# Tuning a nanobody against an XRE-family transcriptional regulator

The target is a transcriptional regulator with an XRE-family HTH domain.

Target sequence: MRPRNNAAMQRYREEYHRCCGDLVRQLRTEKGWSLADFSRETGISVPWLRKFEENRLTTNYSMRLQMQMVQALGFGVMEIHQFYKRVDEMTETSVGPPPWLINNKKERTSKMGGSDRGSS

Starting nanobody, numbered sequentially rather than by an antibody scheme: QVQLQESGGGLVQSGGSLRLSCAASRNILLLDEVGWYRQAPGNQRELVASITFGGDTKYVDSVKGRFTISRDIAENTVYLQMNSLNPEDTAVYYCKGSLDLARFGFDYWGKGTQVTVSS

Modelled complex:
């Protein structure tokens, strides 16, 4: 079965990464850190960090790298969910809820003719 | 750093309207809440209206029904529509944004814009 939200999923992912980069950059700058300082604290290269904050990375990156950055900013094990919750909230406010979590209303979906008709 | 810049103030006759704008230099969704505060000479700065990043609004009683706070997320701007103005609304109006996340707490203030309502 082919998901009909492929473009919506991509739009959500792109906005998620933009929001995440925006938040990381904001918190880094509020700490008074240069990118070189951030690189030293995380062990991640300055060019990579710059691309991440500017939303110029074109590939997925590991959760491990994200968590390293977020932990260096001061989010310990008990607090790190607050960072990701904020990114989710920013993303949802910007482009709507995640397409893969939307439970369509059965009546609305069928009236809109949303699923493949099979005769096609 | 988020920077906030107000515009739209000026002189208006009683009963008139103005729309204030607060433009954020960065993604406005970085802010938990954006609000308008006002300060008349000799008074303390007071909240007028606010909007949370989730869209919930609050108003001080003296402006309810007359003022409307709204935002344009794509333009990173918050607006205050002020209708039925009277001379007691005369003040410098300030935009304030706040970011409160885990142990981070930051407030950002604009420089203010003068609103003067003549009798």
């Amino acid at each position: 079965m082919r998901p009909r939200n492929n473009a919506a999923m991509q739009r959500y992912r792109e906005e998620y990464h933009r929001c995440c980069g925006d938040l990381v950059r904001q918190l880094r700058t509020e700490k008074g850190w240069s990118l070189a300082d951030f690189s030293r604290e995380t062990g991640i290269s300055v060019p990579w960090l710059r691309k991440f904050e500017e939303n110029r990375l074109t590939t997925n990156y590991s959760m491990r790298l994200q968590m390293q950055m977020v932990q260096a900013l001061g989010f310990g094990v008990m607090e790190i969910h607050q960072f990701y919750k904020r990114v989710d909230e920013m993303t949802e406010t910007s482009v709507g809820p995640p397409p893969w979590l939307i439970n369509n209303k059965k009546e609305r979906t069928s009236k809109m003719g949303g699923s493949d008709r099979g005769s096609s | 750093q988020v920077q906030l810049q107000e515009s739209g103030g000026g002189l208006v006759q009683s009963g008139g309207s103005l729309r204030l704008s607060c433009a954020a230099s960065r993604n406005i969704l970085l802010l938990d809440e954006v609000g308008w505060y006002r300060q008349a000479p000799g008074n303390q700065r007071e909240l007028v209206a606010s909007i949370t990043f989730g869209g919930d609004t609050k108003y001080v009683d003296s402006v309810k029904g007359r003022f409307t706070i709204s935002r344009d997320i794509a333009e990173n701007t918050v607006y205050l529509q002020m209708n039925s103005l009277n001379p007691e609304d005369t003040a410098v109006y300030y935009c304030k944004g706040s970011l409160d996340l885990a142990r981070f707490g930051f407030d950002y203030w604009g420089k203010g814009t003068q609103v003067t309502v003549s009798s």

Every structure and binding effect described here is computed, not measured.

## 1. L30I

Binder L30, in CDR1, rests against target D22, L23, Q26 and M90, and its backbone hydrogen-bonds to target R86. Introduce L30I and what you get is essentially no shift in predicted binding.

Isoleucine keeps the backbone bond but lets go of target L23 and M90, while binder F104 loses target K31. Those contacts seem dispensable here. The starting design remains the current lead.

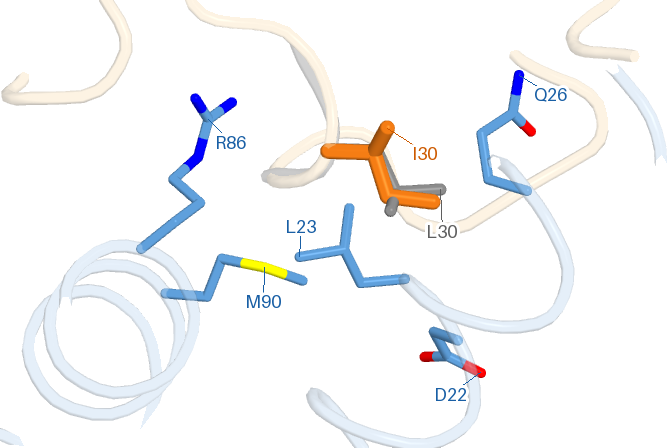
L30I beside target D22, L23, Q26, R86 and M90, with the old side chain gray, the new one orange and target residues blue. Each close-up shows one of several predicted models, with close polar atoms joined by dashes; only those that persist from model to model count as bonds in the text.

## 2. D32N

Binder D32, also in CDR1, forms a salt bridge with target R86. Predicted binding with D32N improves.

Asparagine hydrogen-bonds to the same arginine, and binder N27 gains packing against target D22. A neutral partner may suit R86 because it costs less to strip of water than a charged one. This mutant becomes the current lead.

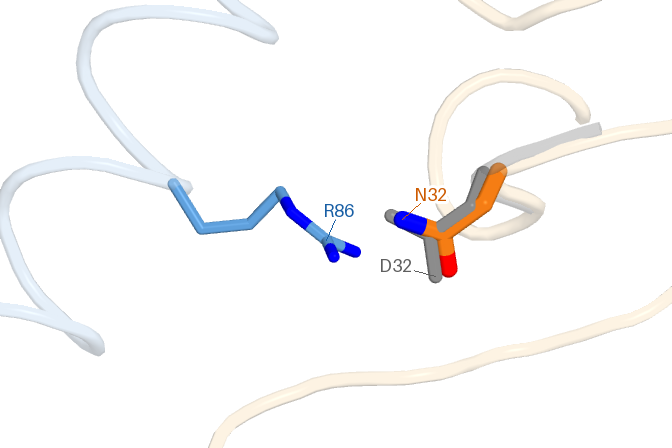
D32N beside target R86.

## 3. R26L and N27W

In CDR1, binder R26 lies against the similarly charged target R25, while binder N27 touches and hydrogen-bonds to target D22. Let's talk about R26L with N27W: the pair is predicted to hurt binding badly.

The mutant cannot be placed reliably on the target. Trading a small hydrogen-bonding group for bulky tryptophan could be responsible, but neither mutation is tested alone. Both are dropped.

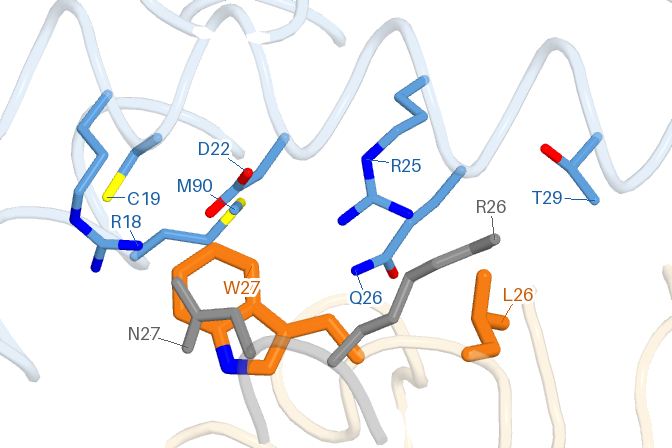
R26L and N27W near target residues including D22, R25 and Q26.

## 4. L99F and D100S

In CDR3, binder L99 only grazes target Q26, L27 and R86, and binder D100 hydrogen-bonds to R86 through its backbone. What L99F and D100S do together, basically, is boost predicted binding.

Phenylalanine settles against target L23, Q26 and L27, and serine preserves the backbone bond. Fuller packing or the removal of a negative charge could explain the gain, and this mutant cannot separate them. Both mutations enter the current lead.

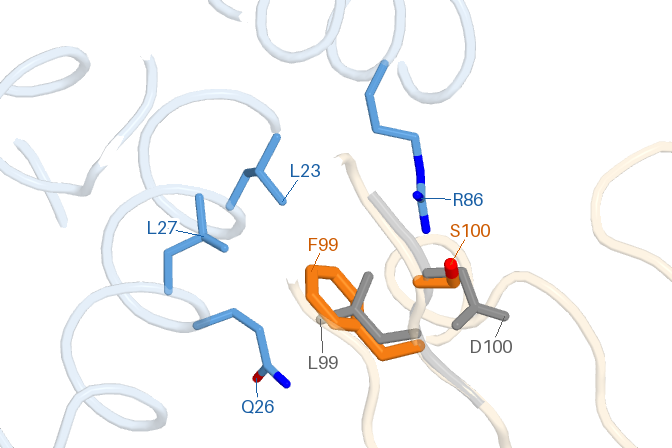
L99F and D100S with target L23, Q26, L27 and R86.

## 5. L101E and R103T

Binder L101 nestles among target L23, F75, Q82 and R86. Its CDR3 neighbor R103 touches target G74 and hydrogen-bonds to that residue's backbone. The variant carrying L101E and R103T is expected to bind far more weakly than the current lead.

No dependable bound arrangement emerges. Placing a charge in a largely hydrophobic site is a plausible cause, though R103T may contribute. Neither is kept.

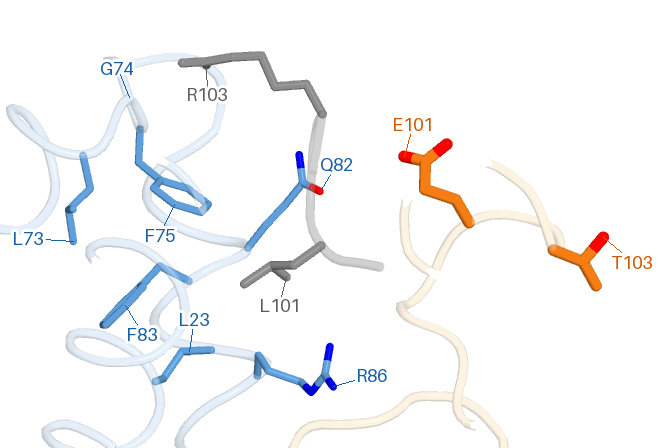
L101E and R103T laid onto the earlier design's pose, near target L23, G74, F75, Q82 and R86.

## 6. L29I

Binder L29, in CDR1, lies along a target helix at M90, T93 and S94. Introduce L29I and what you get is a decline in predicted binding.

Of those three, isoleucine reaches only M90. It is as large as leucine but branches closer to the backbone, so shape probably matters here as well as hydrophobicity. The current lead keeps L29.

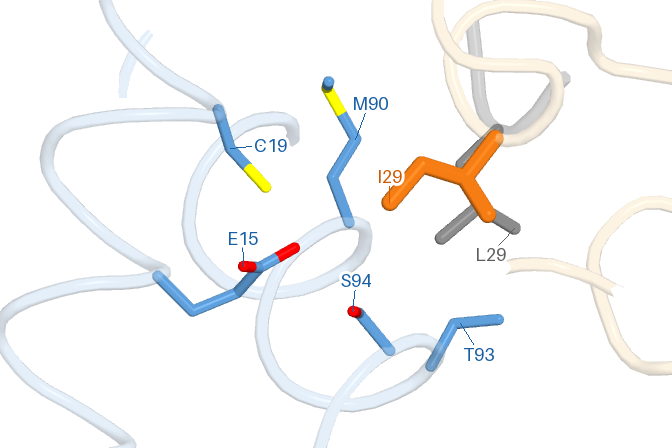
L29I near target residues including M90, T93 and S94.

## 7. F99L

Binder F99 covers target L23, Q26 and L27, and F99L restores the original leucine while leaving binder S100 in place. Computed binding with F99L holds.

Leucine again just brushes target Q26, L27 and R86. Since removing the ring costs so little, the gain in mutant 4 probably owes more to D100S, despite phenylalanine's extra contacts. The current lead is unchanged and retains F99.

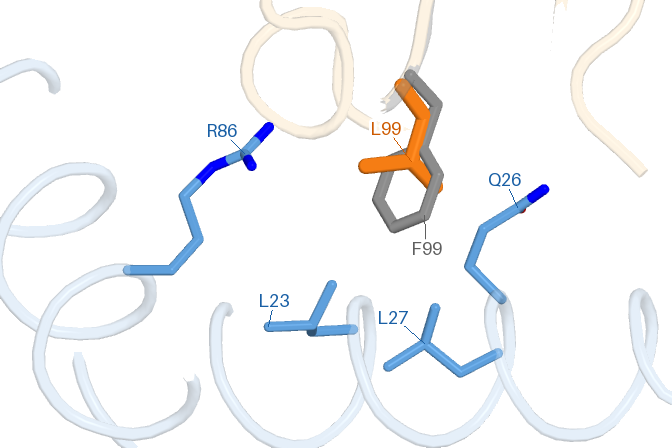
F99L with target L23, Q26, L27 and R86.

## 8. F106P

Binder F106, late in CDR3, leans on target E30. Consider F106P: it is predicted to hurt binding severely.

Proline still touches E30, and binder L101 picks up target L27. However, L101 loses target Q82, and the hydrogen bonds from binder N32 to target R86 and from binder R103 to target G74 disappear. Proline restricts the backbone and lacks an amide hydrogen, so these scattered changes may reflect a distorted loop. The mutation is discarded.

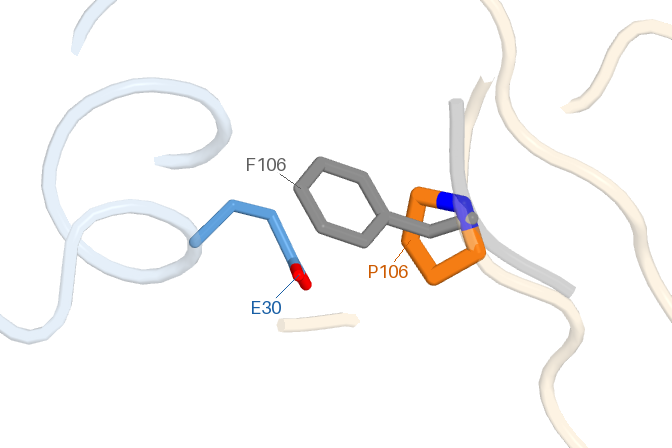
F106P beside target E30.

## 9. L101W and R103T

Binder L101 occupies the site lined by target L23, F75, Q82 and R86, while binder R103 holds the backbone of target G74. What L101W and R103T do, basically, is reduce predicted binding drastically.

There is no trustworthy model of this complex. Tryptophan is hydrophobic but may be too large for the site. Because R103T also appears in mutant 5, it could share the blame in both cases. The current lead stands.

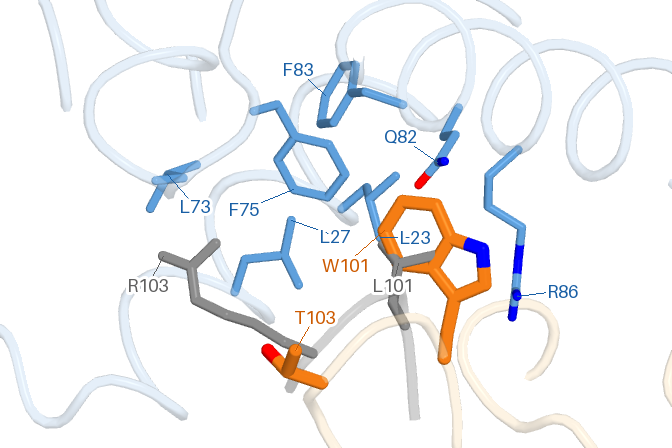
L101W and R103T near target residues including L23, L27, F75, Q82 and R86.

## 10. N32G

Binder N32 hydrogen-bonds to target R86. The N32G variant is expected to show weaker binding than the current lead.

Glycine makes only faint contact with R86. Binder R103 also loses its bond to target G74, although binder R26 gains contact with target T29. The missing polar side chain, perhaps together with a looser CDR1, likely explains the decline. N32 stays.

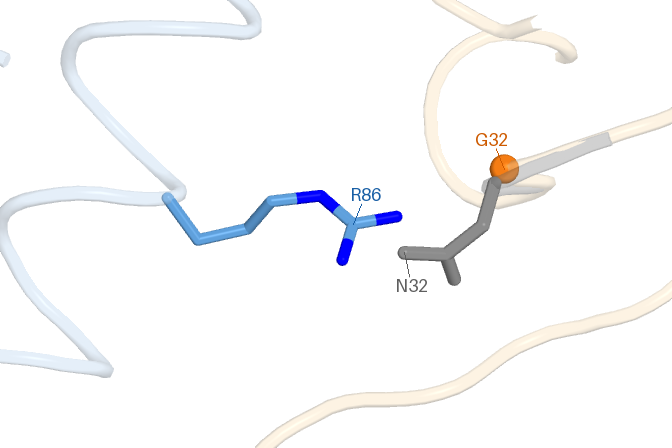
N32G beside target R86.

## 11. L101R

Binder L101, surrounded by target L23, F75, Q82 and R86, now changes alone. Introduce L101R and what you get is a steep decline in predicted binding.

The mutant's position on the target is uncertain, but arginine would presumably bring positive charge into hydrophobic surroundings next to target R86. A change at 101 can evidently be very damaging with binder R103 intact. Leucine is retained.

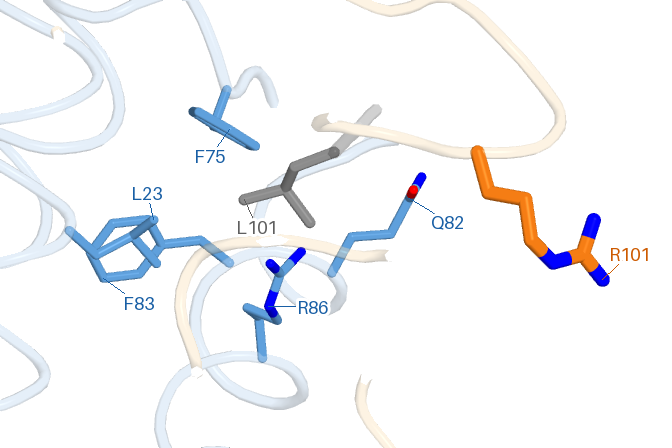
L101R laid onto the earlier design's pose, with target L23, F75, Q82, F83 and R86.

## 12. L29F and N32G

Binder L29 contacts target M90, T93 and S94, and binder N32 bonds to target R86. Modelled binding with L29F and N32G worsens sharply.

Neither new residue keeps a consistent hold on the target. Binder L30 loses its backbone bond to target R86, and binder F53 and F99 lose target T93 and Q26, respectively, though binder A102 gains a backbone bond to target Q82. N32G alone is less harmful, suggesting that phenylalanine adds damage by fitting poorly against the helix. Neither is carried forward.

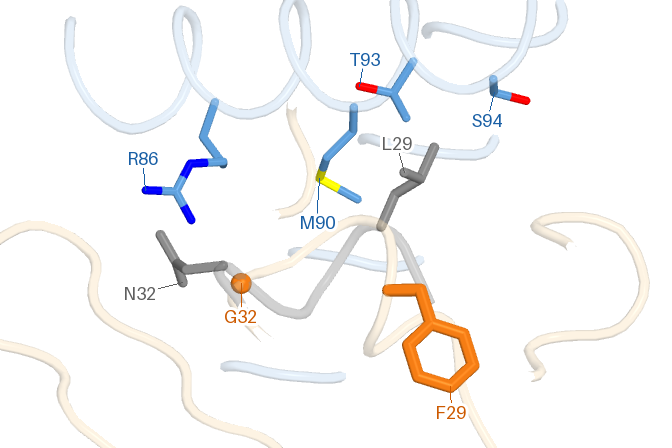
L29F and N32G with target R86, M90, T93 and S94.

## 13. R103K

Binder R103 sits against target G74 and hydrogen-bonds to its backbone. Let's talk about R103K: it makes no appreciable difference to predicted binding.

Lysine loses the bond and scarcely reaches G74. That bond therefore looks optional, at least when a long, positively charged side chain remains. The current lead keeps R103.

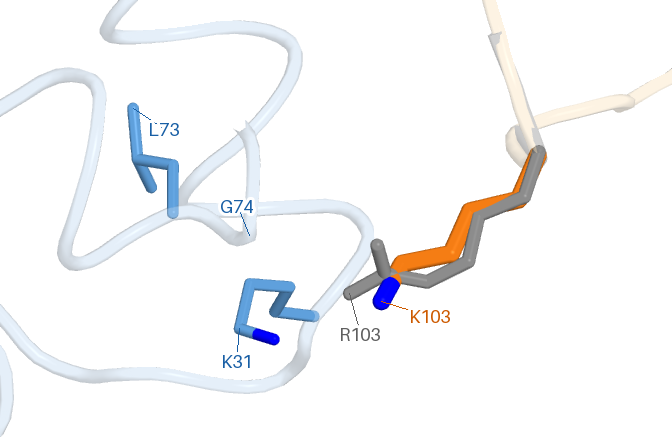
R103K with target K31, L73 and G74.

## 14. S100Y

Binder S100 meets target R86 through a backbone hydrogen bond. What S100Y does, basically, is leave computed binding as it was.

Tyrosine makes the same bond and adds no contact. The side chain probably points away from the target, which would let small and large neutral residues serve equally well. S100 remains.

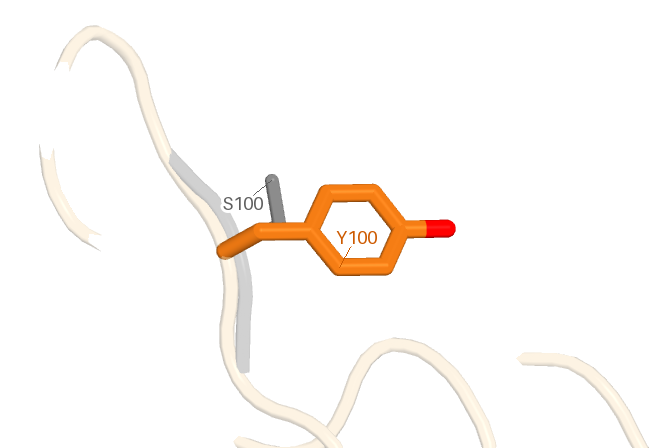
S100Y, with no target residue close enough to be drawn.

## 15. R103Y

Binder R103 touches and hydrogen-bonds to G74, in a target loop. The R103Y variant is predicted to bind more weakly than the current lead.

Tyrosine instead packs against target E79 and hydrogen-bonds to it. Losing the G74 bond is an insufficient explanation, since lysine loses it harmlessly. Positive charge or flexibility, which arginine and lysine share, may be what counts. The mutation is set aside.

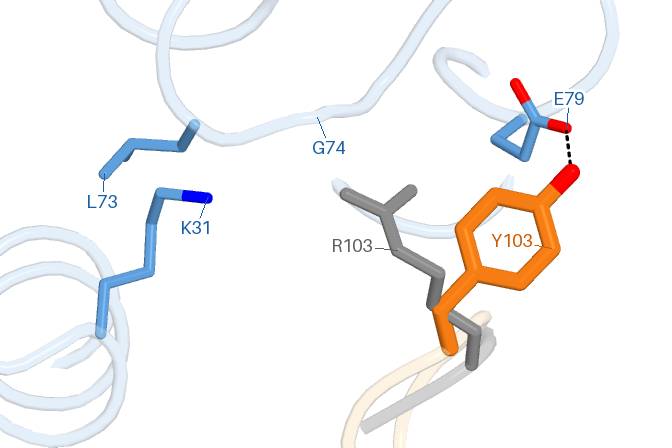
R103Y with target K31, L73, G74 and E79.

## 16. F106T

Binder F106 presents its nonpolar ring to the acidic target E30. Introduce F106T and what you get is an improvement in predicted binding.

Threonine hydrogen-bonds to E30, and binder F99 and F104 now pack against that glutamate too. A small hydroxyl donor likely suits the carboxylate better than phenylalanine or proline, whose side chains cannot donate such a bond. F106T joins the current lead.

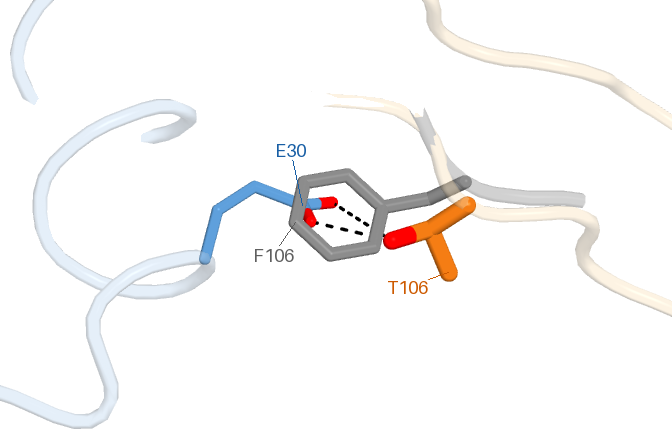
F106T beside target E30.

## 17. G54R

Binder G54, in CDR2, has no persistent contact with the target. Predicted binding with G54R holds.

Arginine forms a salt bridge with target E89, so the contacts alone do not explain the flat result. Competition from water and the cost of immobilizing a long side chain may cancel the attraction. The current lead keeps G54.

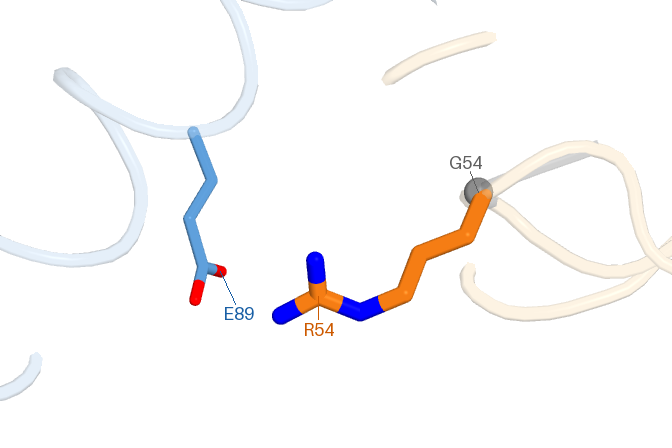
G54R beside target E89.

## The resulting design

The best design carries D32N, L99F, D100S and F106T. It is predicted to bind far better than the starting nanobody, and its interface is modelled with confidence.

Final sequence: QVQLQESGGGLVQSGGSLRLSCAASRNILLLNEVGWYRQAPGNQRELVASITFGGDTKYVDSVKGRFTISRDIAENTVYLQMNSLNPEDTAVYYCKGSFSLARFGTDYWGKGTQVTVSS

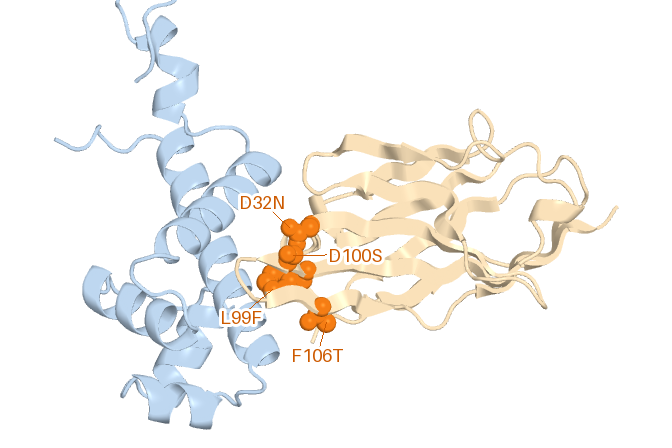
The final complex, with the target pale blue, the binder pale orange and side chains that differ from the start as orange spheres.

## What this target wants from a binder

The predictions favor leucine at two hydrophobic anchors: binder 101, against target L23, L27, F75, Q82 and R86, and binder 29, along target M90, T93 and S94. Binder F53, F104 and Y108 also line the interface, but their importance is untested.

Around the anchors, the predictions favor neutral polar residues: asparagine at binder 32 for target R86, and threonine at binder 106 for target E30. Binder 100 bonds through its backbone and appears to prefer serine or tyrosine to aspartate, while 103 does best with arginine or lysine. Binder 30 accepts leucine or isoleucine, 99 accepts leucine or phenylalanine, and a salt bridge from 54 brings no clear gain.

In the binder, the predictions argue against charge and possibly extra bulk at 101, isoleucine and probably phenylalanine at 29, glycine at 32, tyrosine at 103, proline at 106, and R26L combined with N27W.